# Side-chain changes in a minibinder against a GNAT family N-acetyltransferase

## The starting interface

The starting design was a 64-residue minibinder modelled against a GNAT family N-acetyltransferase from Eubacteriales. All structures and binding outcomes were computed, and none was measured.

Target sequence: MSALQCRFVERTDEGLTLLSQALDDFYFDRFGDAYLDYRTHNSLNELAGAAMLYDAETPCGCCGWKPLDETTAELKRVYVRPAYRKQGAARQLVEAIETQVRQLGYTRTVLETARETPEAVAFYERIGYRTLPEGFGPYVGDSNCVCLEKTLCAAE

Starting binder sequence: MKLTEEQKELFVEMLNKSGEPFLGGKYYFKDDKLYFKSDDDVEYAIDGDNEELFNSIIERKRRR

The two are predicted to dock like this:
């Protein structure tokens, strides 16, 4: 399989829009009307940017981010198309955003995932995240959400 | 874990139908512990309260 191309894109990228729609469809299929309470928190309009993986012109995966505060960036919209999940694409996307936001001066990343998808929690823990029990933003006090955080170490 | 063998089988079936859309793979029990093996061949131990999560998913499905 040829190497996927990693690109940083603006919130208006057409590939990002397509993958974000696929992600909303997936969550709506799994959680039904309960997902409607969270959809407004996942708008692309608030993203500062995203990392994309492309196979030539085909969008294969994404990870977006937005500022939460002056030192904390929130990861949003992590999605990888089924055909591209065998090569660690999700890890690559998350790590690309971590590197980018660290270079911009952020010292911490946070994210929210569903309690009913514990493999996501395990995935993030393996790449250095830990559970943030108090939560953040709109997810504070929401027992359906698991929030996680990672401190970004400065590289020399 | 307090789950019966029949409950474990149902739990795995439910989890395998609802995973996150970036990390394909399969759940399974090994020695009464829950694991997820991703399509890129990484095995994850799932260390949370599996009985509580099982009951939560069952309750949600009854509402649908």
């Amino acid at each position: 399989m040829s190497a996927l191309q990693c690109r940083f894109v603006e919130r208006t990228d057409e590939g990002l829009t397509l993958l974000s729609q696929a992600l909303d469809d997936f969550y709506f299929d799994r959680f039904g009307d309960a997902y409607l309470d969270y959809r407004t928190h996942n708008s692309l309009n608030e993203l500062a940017g995203a990392a994309m993986l492309y196979d030539a012109e085909t969008p294969c995966g994404c990870c977006g981010w937005k500022p939460l505060d002056e030192t904390t960036a929130e990861l949003k919209r992590v999605y990888v198309r089924p055909a591209y999940r065998k090569q660690g694409a999700a890890r690559q996307l998350v790590e690309a955003i971590e590197t980018q936001v660290r270079q911009l001066g952020y010292t911490r990343t946070v994210l929210e995932t569903a309690r009913e998808t514990p493999e996501a929690v395990a995935f993030y823990e393996r790449i250095g995240y830990r559970t943030l029990p108090e939560g953040f933003g709109p997810y504070v006090g929401d027992s359906n959400c698991v929030c996680l955080e990672k401190t970004l170490c400065a590289a020399e | 874990m307090k789950l019966t063998e029949e409950q474990k089988e149902l739990f795995v079936e439910m989890l395998n139908k609802s995973g996150e859309p970036f990390l394909g793979g399969k759940y399974y029990f090994k020695d009464d512990k829950l694991y997820f093996k991703s399509d890129d061949d990484v095995e994850y131990a799932i260390d949370g309260d599996n009985e509580e999560l099982f009951n939560s998913i069952i309750e949600r499905k009854r509402r649908r």

The loop after the binder's first helix lay at the centre of the interface. Its F22 sat among target V78, Y79, V80, A90, A120, F123 and Y124, while its P21 formed backbone hydrogen bonds with target V80 and R85. The binder's strands covered the target helix running from P118 to R126, and its second helix rested against target R115, E116 and P118.

## The strands and central loop

The first design combined Y27->P, D40->S and V42->M, and in prediction it looked like a large step backward from the start. Binder Y27 had packed against target P118 and E119 and hydrogen-bonded to both the side chain and backbone of E119. Proline, which cannot donate hydrogen bonds and suits strands poorly, made no stable contact. Binder position 40 also lost target K86, while M42 stayed against target R126. The proline was a plausible cause, but the changes were not separated.

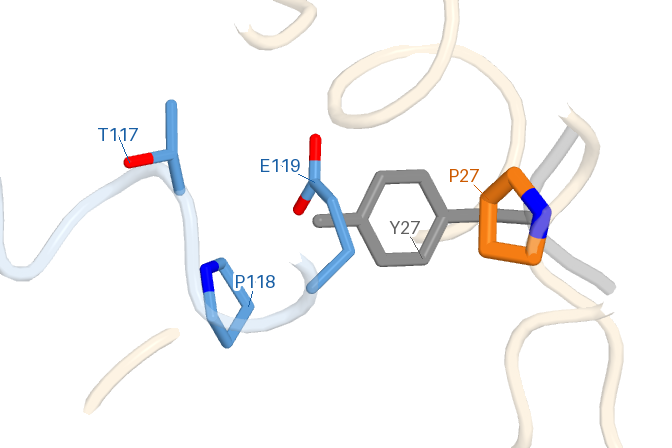
Binder Y27->P beside target T117, P118 and E119, with the old side chain gray, the new one orange and target residues blue. Each close-up shows one of several predicted models, with close polar atoms joined by dashes; a bond that most other predictions lack is treated as absent in the text.

Taken on its own, G24->W was predicted to disfavor binding. The loop glycine had only grazed target R85, whereas tryptophan lay against target P82 and R85. Elsewhere, binder S56 lost its hydrogen bond to target R115. The loop may have needed glycine's backbone freedom more than the added surface.

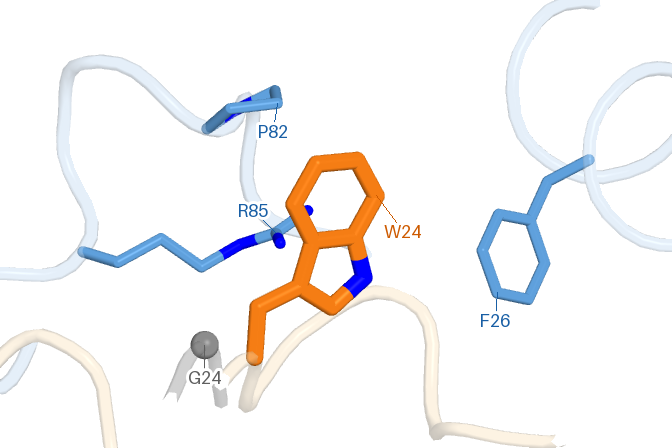
Binder G24->W with target F26, P82 and R85.

The L23->W change made the binder's modelled binding far worse. Binder L23 had fitted against target E119 and F123, but with tryptophan the binder could not be placed reliably. The double ring was probably too bulky for this site, and the start remained the best design so far.

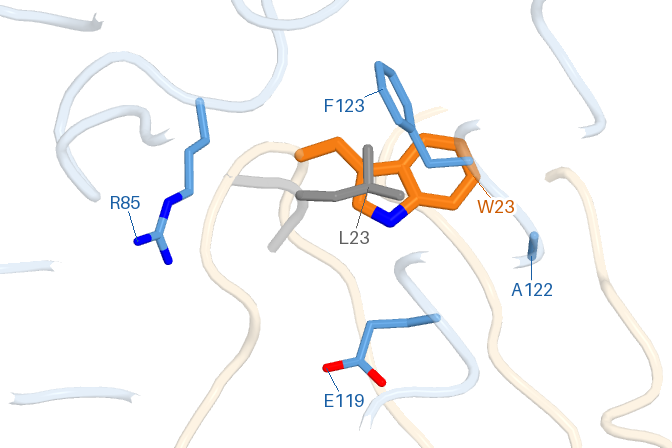
Binder L23->W with target R85, E119, A122 and F123.

The E20->Q variant's predicted binding outperformed that of the best design so far. In the central loop, binder E20 had hydrogen-bonded to target Y27 and T113 and, through its backbone, to target E119. Glutamine gave up those bonds, packed against target E119 and made a backbone hydrogen bond to target R85. The backbone bond to target R30 also passed from binder K17 to G19. Removing a partly enclosed negative charge near target E119 may have outweighed the lost bonds. The change was carried forward.

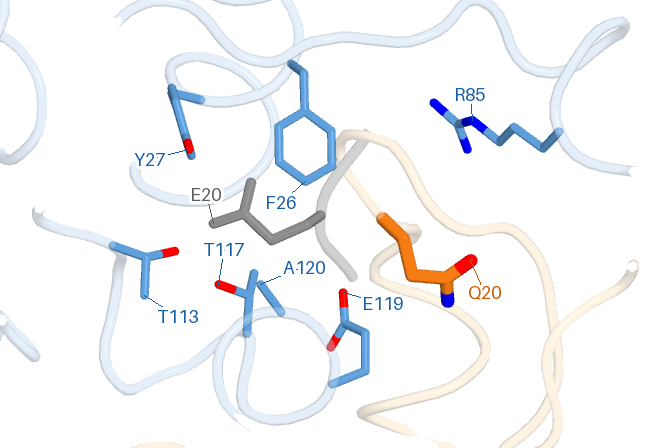
Binder E20->Q with target Y27, R85, T113, T117, E119 and A120.

The D40->E change was expected to leave this Q20 binder less able to bind the target. The longer loop side chain kept the contact with target K86 and added a hydrogen bond to the backbone of target G88. These contacts did not explain the decline.

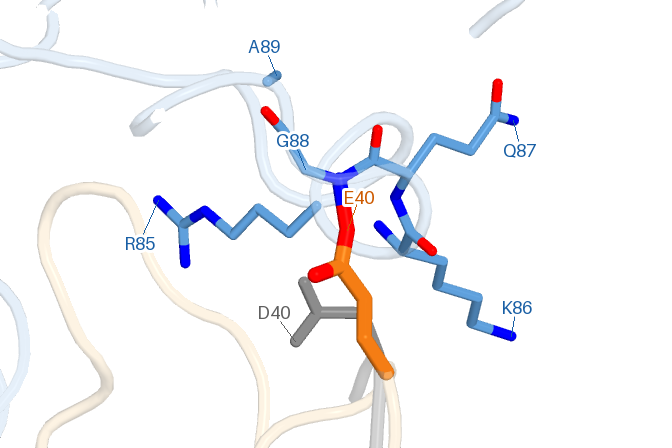
Binder D40->E with target R85, K86, Q87, G88 and A89.

The design carrying P21->Y, L23->G and L53->N looked like a major setback in the model. In the best design so far, binder P21 had contacted target F26, V80 and R85, binder L23 had met target R85, E119 and F123, and binder L53 had covered target R115, E116 and P118. Afterward, no dependable binding arrangement emerged. Losing two hydrophobic leucines while loosening the loop could account for this, although no single change could be blamed.

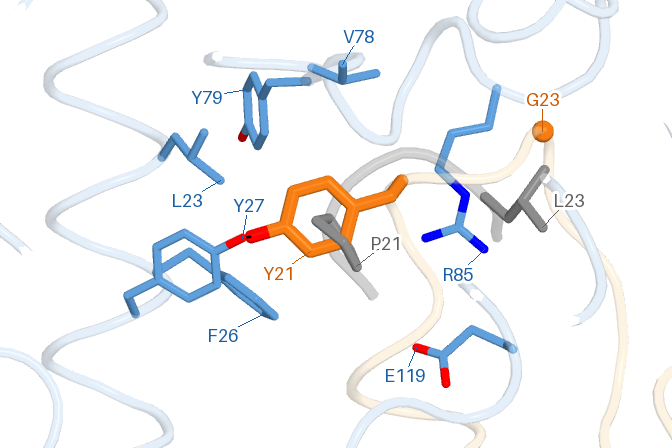
Binder P21->Y and L23->G with target L23, F26, Y27, V78, Y79, R85 and E119.

By itself, F36->I in the second strand appeared to disfavor predicted binding strongly. Both residues packed against target E119, so the direct contact offered little explanation. The aromatic ring may have supported the binder's sheet in a way isoleucine could not. Binder D47 also came close to target E125, a potentially repulsive pairing.

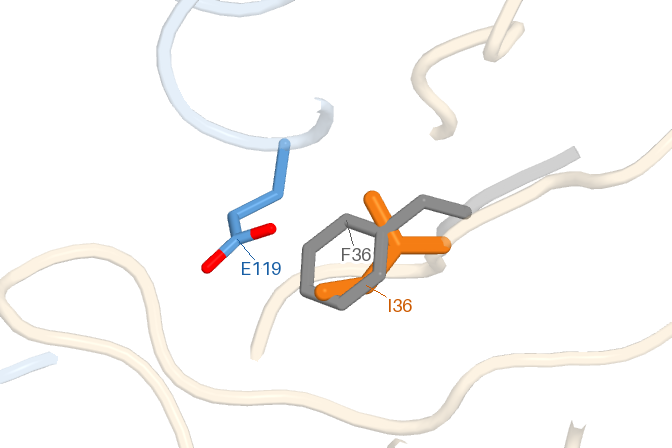
Binder F36->I with target E119.

Together, the strand changes Y27->H, V42->Q and E43->Q were predicted to make the design bind the target better. The smaller binder H27 kept packing and a hydrogen bond with target E119, but gave up tyrosine's contacts with that residue's backbone and with target P118. Binder Q42 only brushed target R126, where valine had packed, and binder Q43 retained the backbone bond to that arginine. Elsewhere, binder L15 reached target P118 and binder Q20 reached target A120. The benefit could not be assigned to one change, and all three joined Q20 in the best design so far.

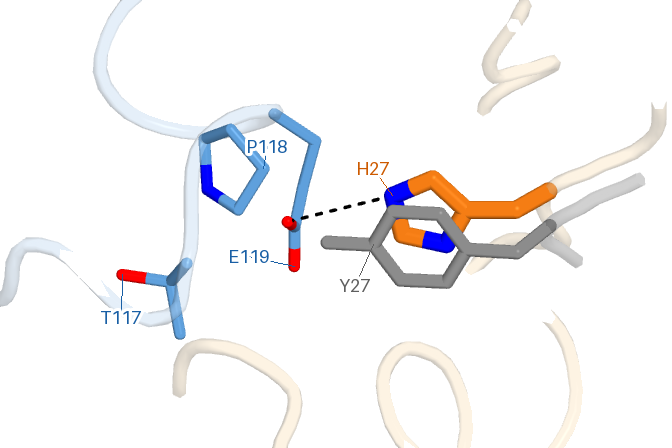
Binder Y27->H with target T117, P118 and E119.

## The central loop and second helix

In computed binding, the P21->F variant underperformed this new best design so far. Phenylalanine preserved proline's backbone bonds and its packing with target L23, F26 and Y27, but exchanged target Y79 for T117. Neighbouring binder Q20 lost target T117 and A120. The larger ring may have crowded its neighbour, and the loop no longer had proline's rigidity.

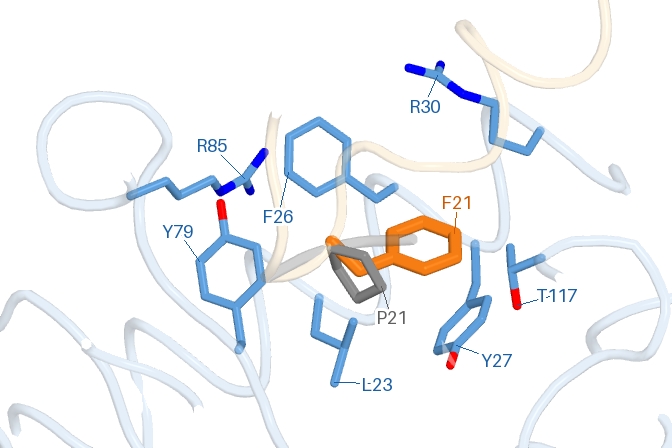
Binder P21->F with target L23, F26, Y27, Y79, R85 and T117.

The L53->Y change was predicted to leave the binder less able to engage the target. From the second helix, leucine had packed against target R115 and P118. Tyrosine kept target R115 and gained packing and a hydrogen bond with target E116, but left P118, while binder I57 lost target E116. The new polar bond apparently did not replace the nonpolar fit against the proline ring.

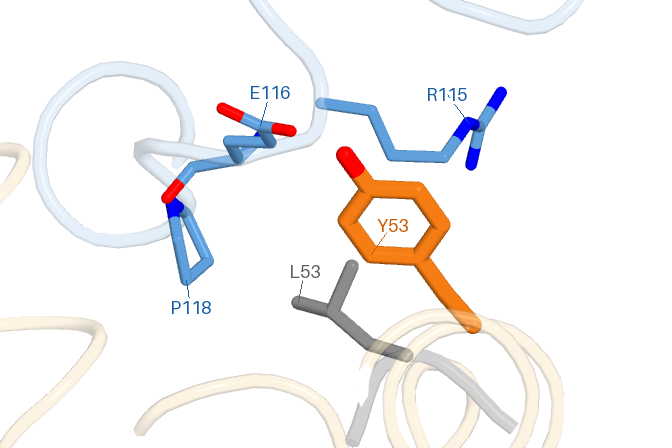
Binder L53->Y with target R115, E116 and P118.

The L23->N design looked like a step backward in predicted binding. Binder L23 had rested on target F123, whereas asparagine made only glancing contact with target R85 and F123. The two side chains are similar in size, which suggested that this aromatic surface preferred a hydrophobic partner.

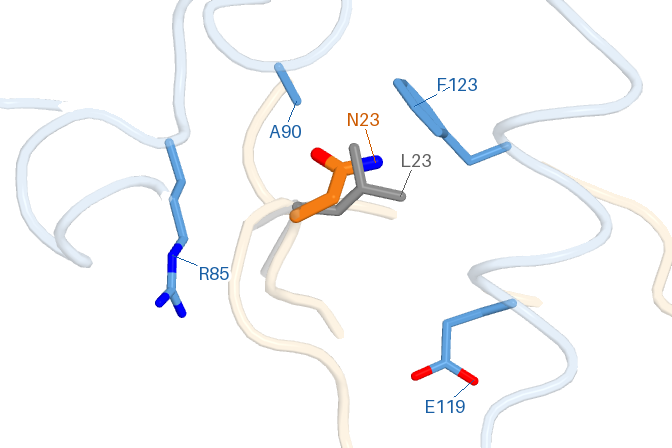
Binder L23->N with target R85, A90, E119 and F123.

Considered alone, L53->Q was computed to disfavor binding heavily. Glutamine lost target R115 and scarcely reached P118, and binder I57 again parted from target E116. New hydrogen bonds from binder Q42 to target R126 and from binder R60 to target N144 seemed unable to make up for the lost packing.

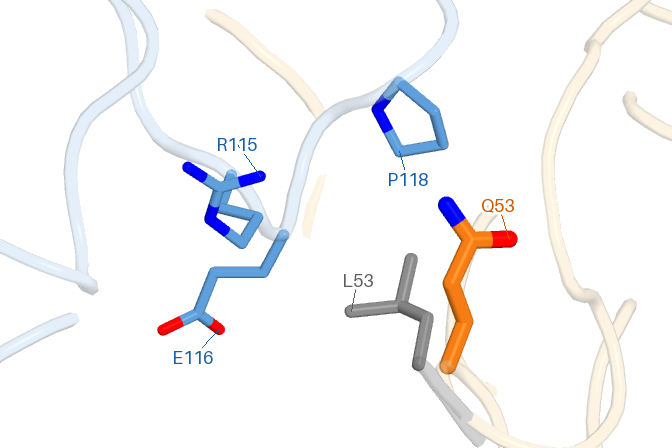
Binder L53->Q with target R115, E116 and P118.

The L53->F change made the design bind far worse in the model. Phenylalanine retained target P118 but lost R115. Hydrophobicity alone therefore seemed insufficient, and leucine's branched shape probably spanned the two residues better than a flat ring.

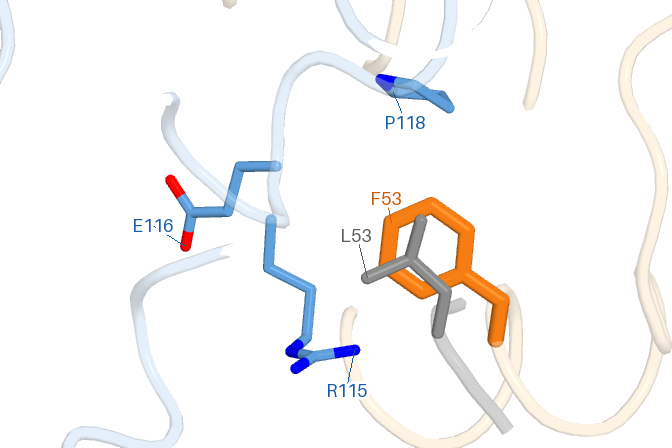
Binder L53->F with target R115, E116 and P118.

With K17->Y, L23->E and Q43->Y, predicted binding fell far below that of the best design so far. Binder K17, in the first helix, had skimmed target R30, binder L23 had packed against target F123, and the backbone of binder Q43 had bonded to target R126. The variant had no trustworthy placement on the target. A charge facing target F123 was a likely liability, though its effect was not isolated.

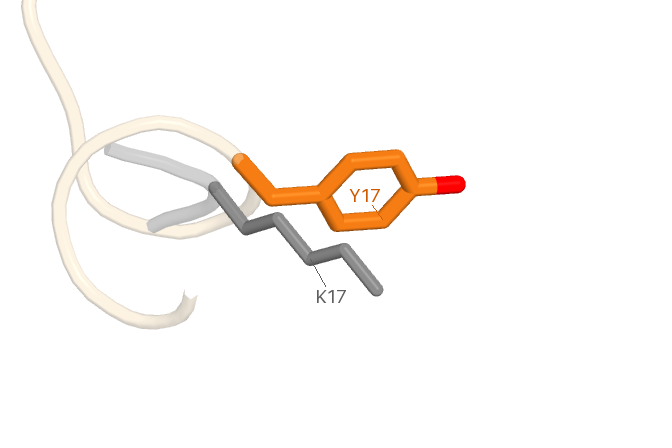
Binder K17->Y, with the variant laid onto the earlier design's pose and no target residue near enough to draw.

## Contacts around target P118, E119 and F123

The I46->H change was expected to leave the binder much less able to bind. In the loop after the third strand, isoleucine had touched both target P118 and E119, whereas histidine reached only P118. Binder Q20 also lost target A120. Despite contacts gained elsewhere, including binder L23 against target E119, the polar ring seemed a poor substitute for a branched aliphatic group.

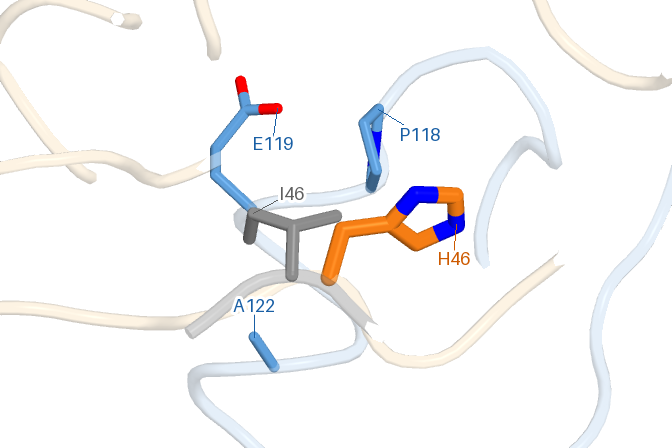
Binder I46->H with target P118, E119 and A122.

The L53->N design looked like a setback in prediction. The short amide held no lasting contact where leucine had met target R115 and P118, and binder D47 approached the similarly charged target E125. Every single replacement at binder position 53 had thus broken at least one of leucine's two contacts. The contacts did not explain why asparagine and tyrosine cost less than glutamine and phenylalanine.

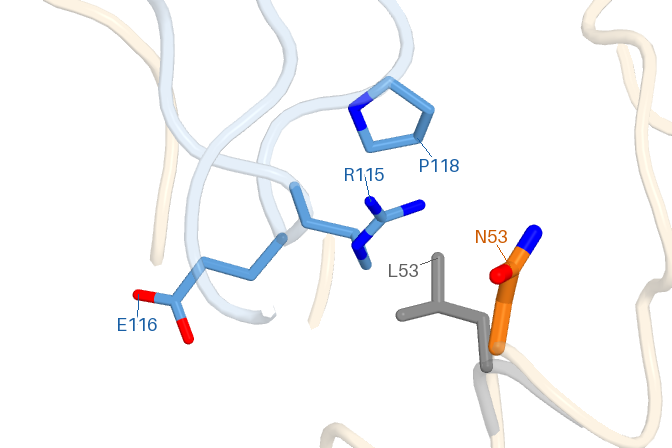
Binder L53->N with target R115, E116 and P118.

Taken together, P21->D, L23->A and F36->Y appeared to weaken modelled binding severely. Binder P21 had nestled among target L23, F26, Y27 and Y79, while binder L23 and F36 had met target F123 and E119, respectively. The altered binder's position was left uncertain. A charge in a hydrophobic site, a shortened side chain and an added hydroxyl could each have contributed.

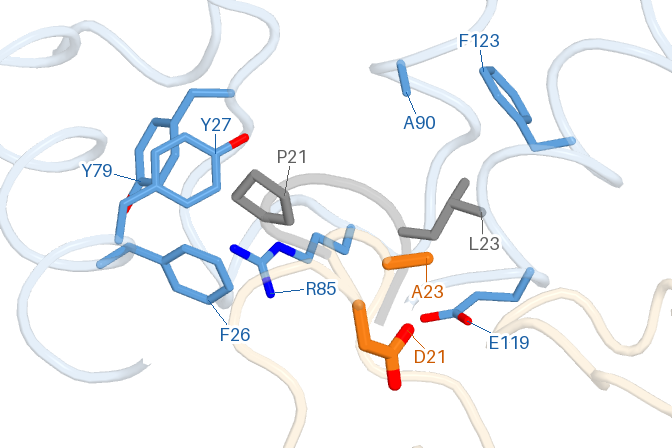
Binder P21->D and L23->A, laid onto the earlier design's pose, with target F26, Y27, Y79, R85, E119 and F123.

## The interface as a whole

The best design overall carried E20->Q, Y27->H, V42->Q and E43->Q. It was predicted to bind better than the start, and its interface was modelled with confidence.

Final binder sequence: MKLTEEQKELFVEMLNKSGQPFLGGKHYFKDDKLYFKSDDDQQYAIDGDNEELFNSIIERKRRR

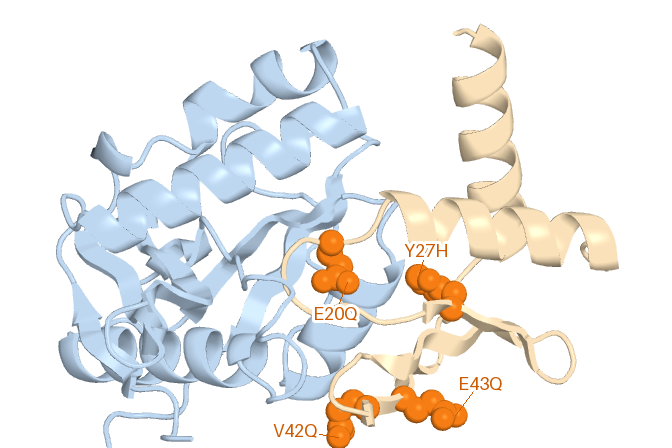
The whole final complex, with the target pale blue, the binder pale orange and the side chains that differ from the start as orange spheres.

The predictions favored a central binder loop with neutral glutamine at 20, proline at 21, leucine at 23 against target F123, and glycine at 24. Binder F22 filled the target's hydrophobic pocket, and binder Y44 lay across target A122, F123 and R126. Neither was varied, so the case for those aromatics rested on contacts alone.

Around target P118 and E119, the models preferred phenylalanine at binder position 36 and branched aliphatic side chains at 46 and 53. Hydrogen-bonding histidine at binder position 27 and glutamines at 42 and 43 were favored only as a group, and aspartate was preferred to glutamate at 40.

The predictions argued against large aromatics at binder positions 21, 23, 24 and 53, and against polar replacements at 23, 46 and 53. They generally favored preserving close nonpolar packing over adding bulk or hydrogen bonds.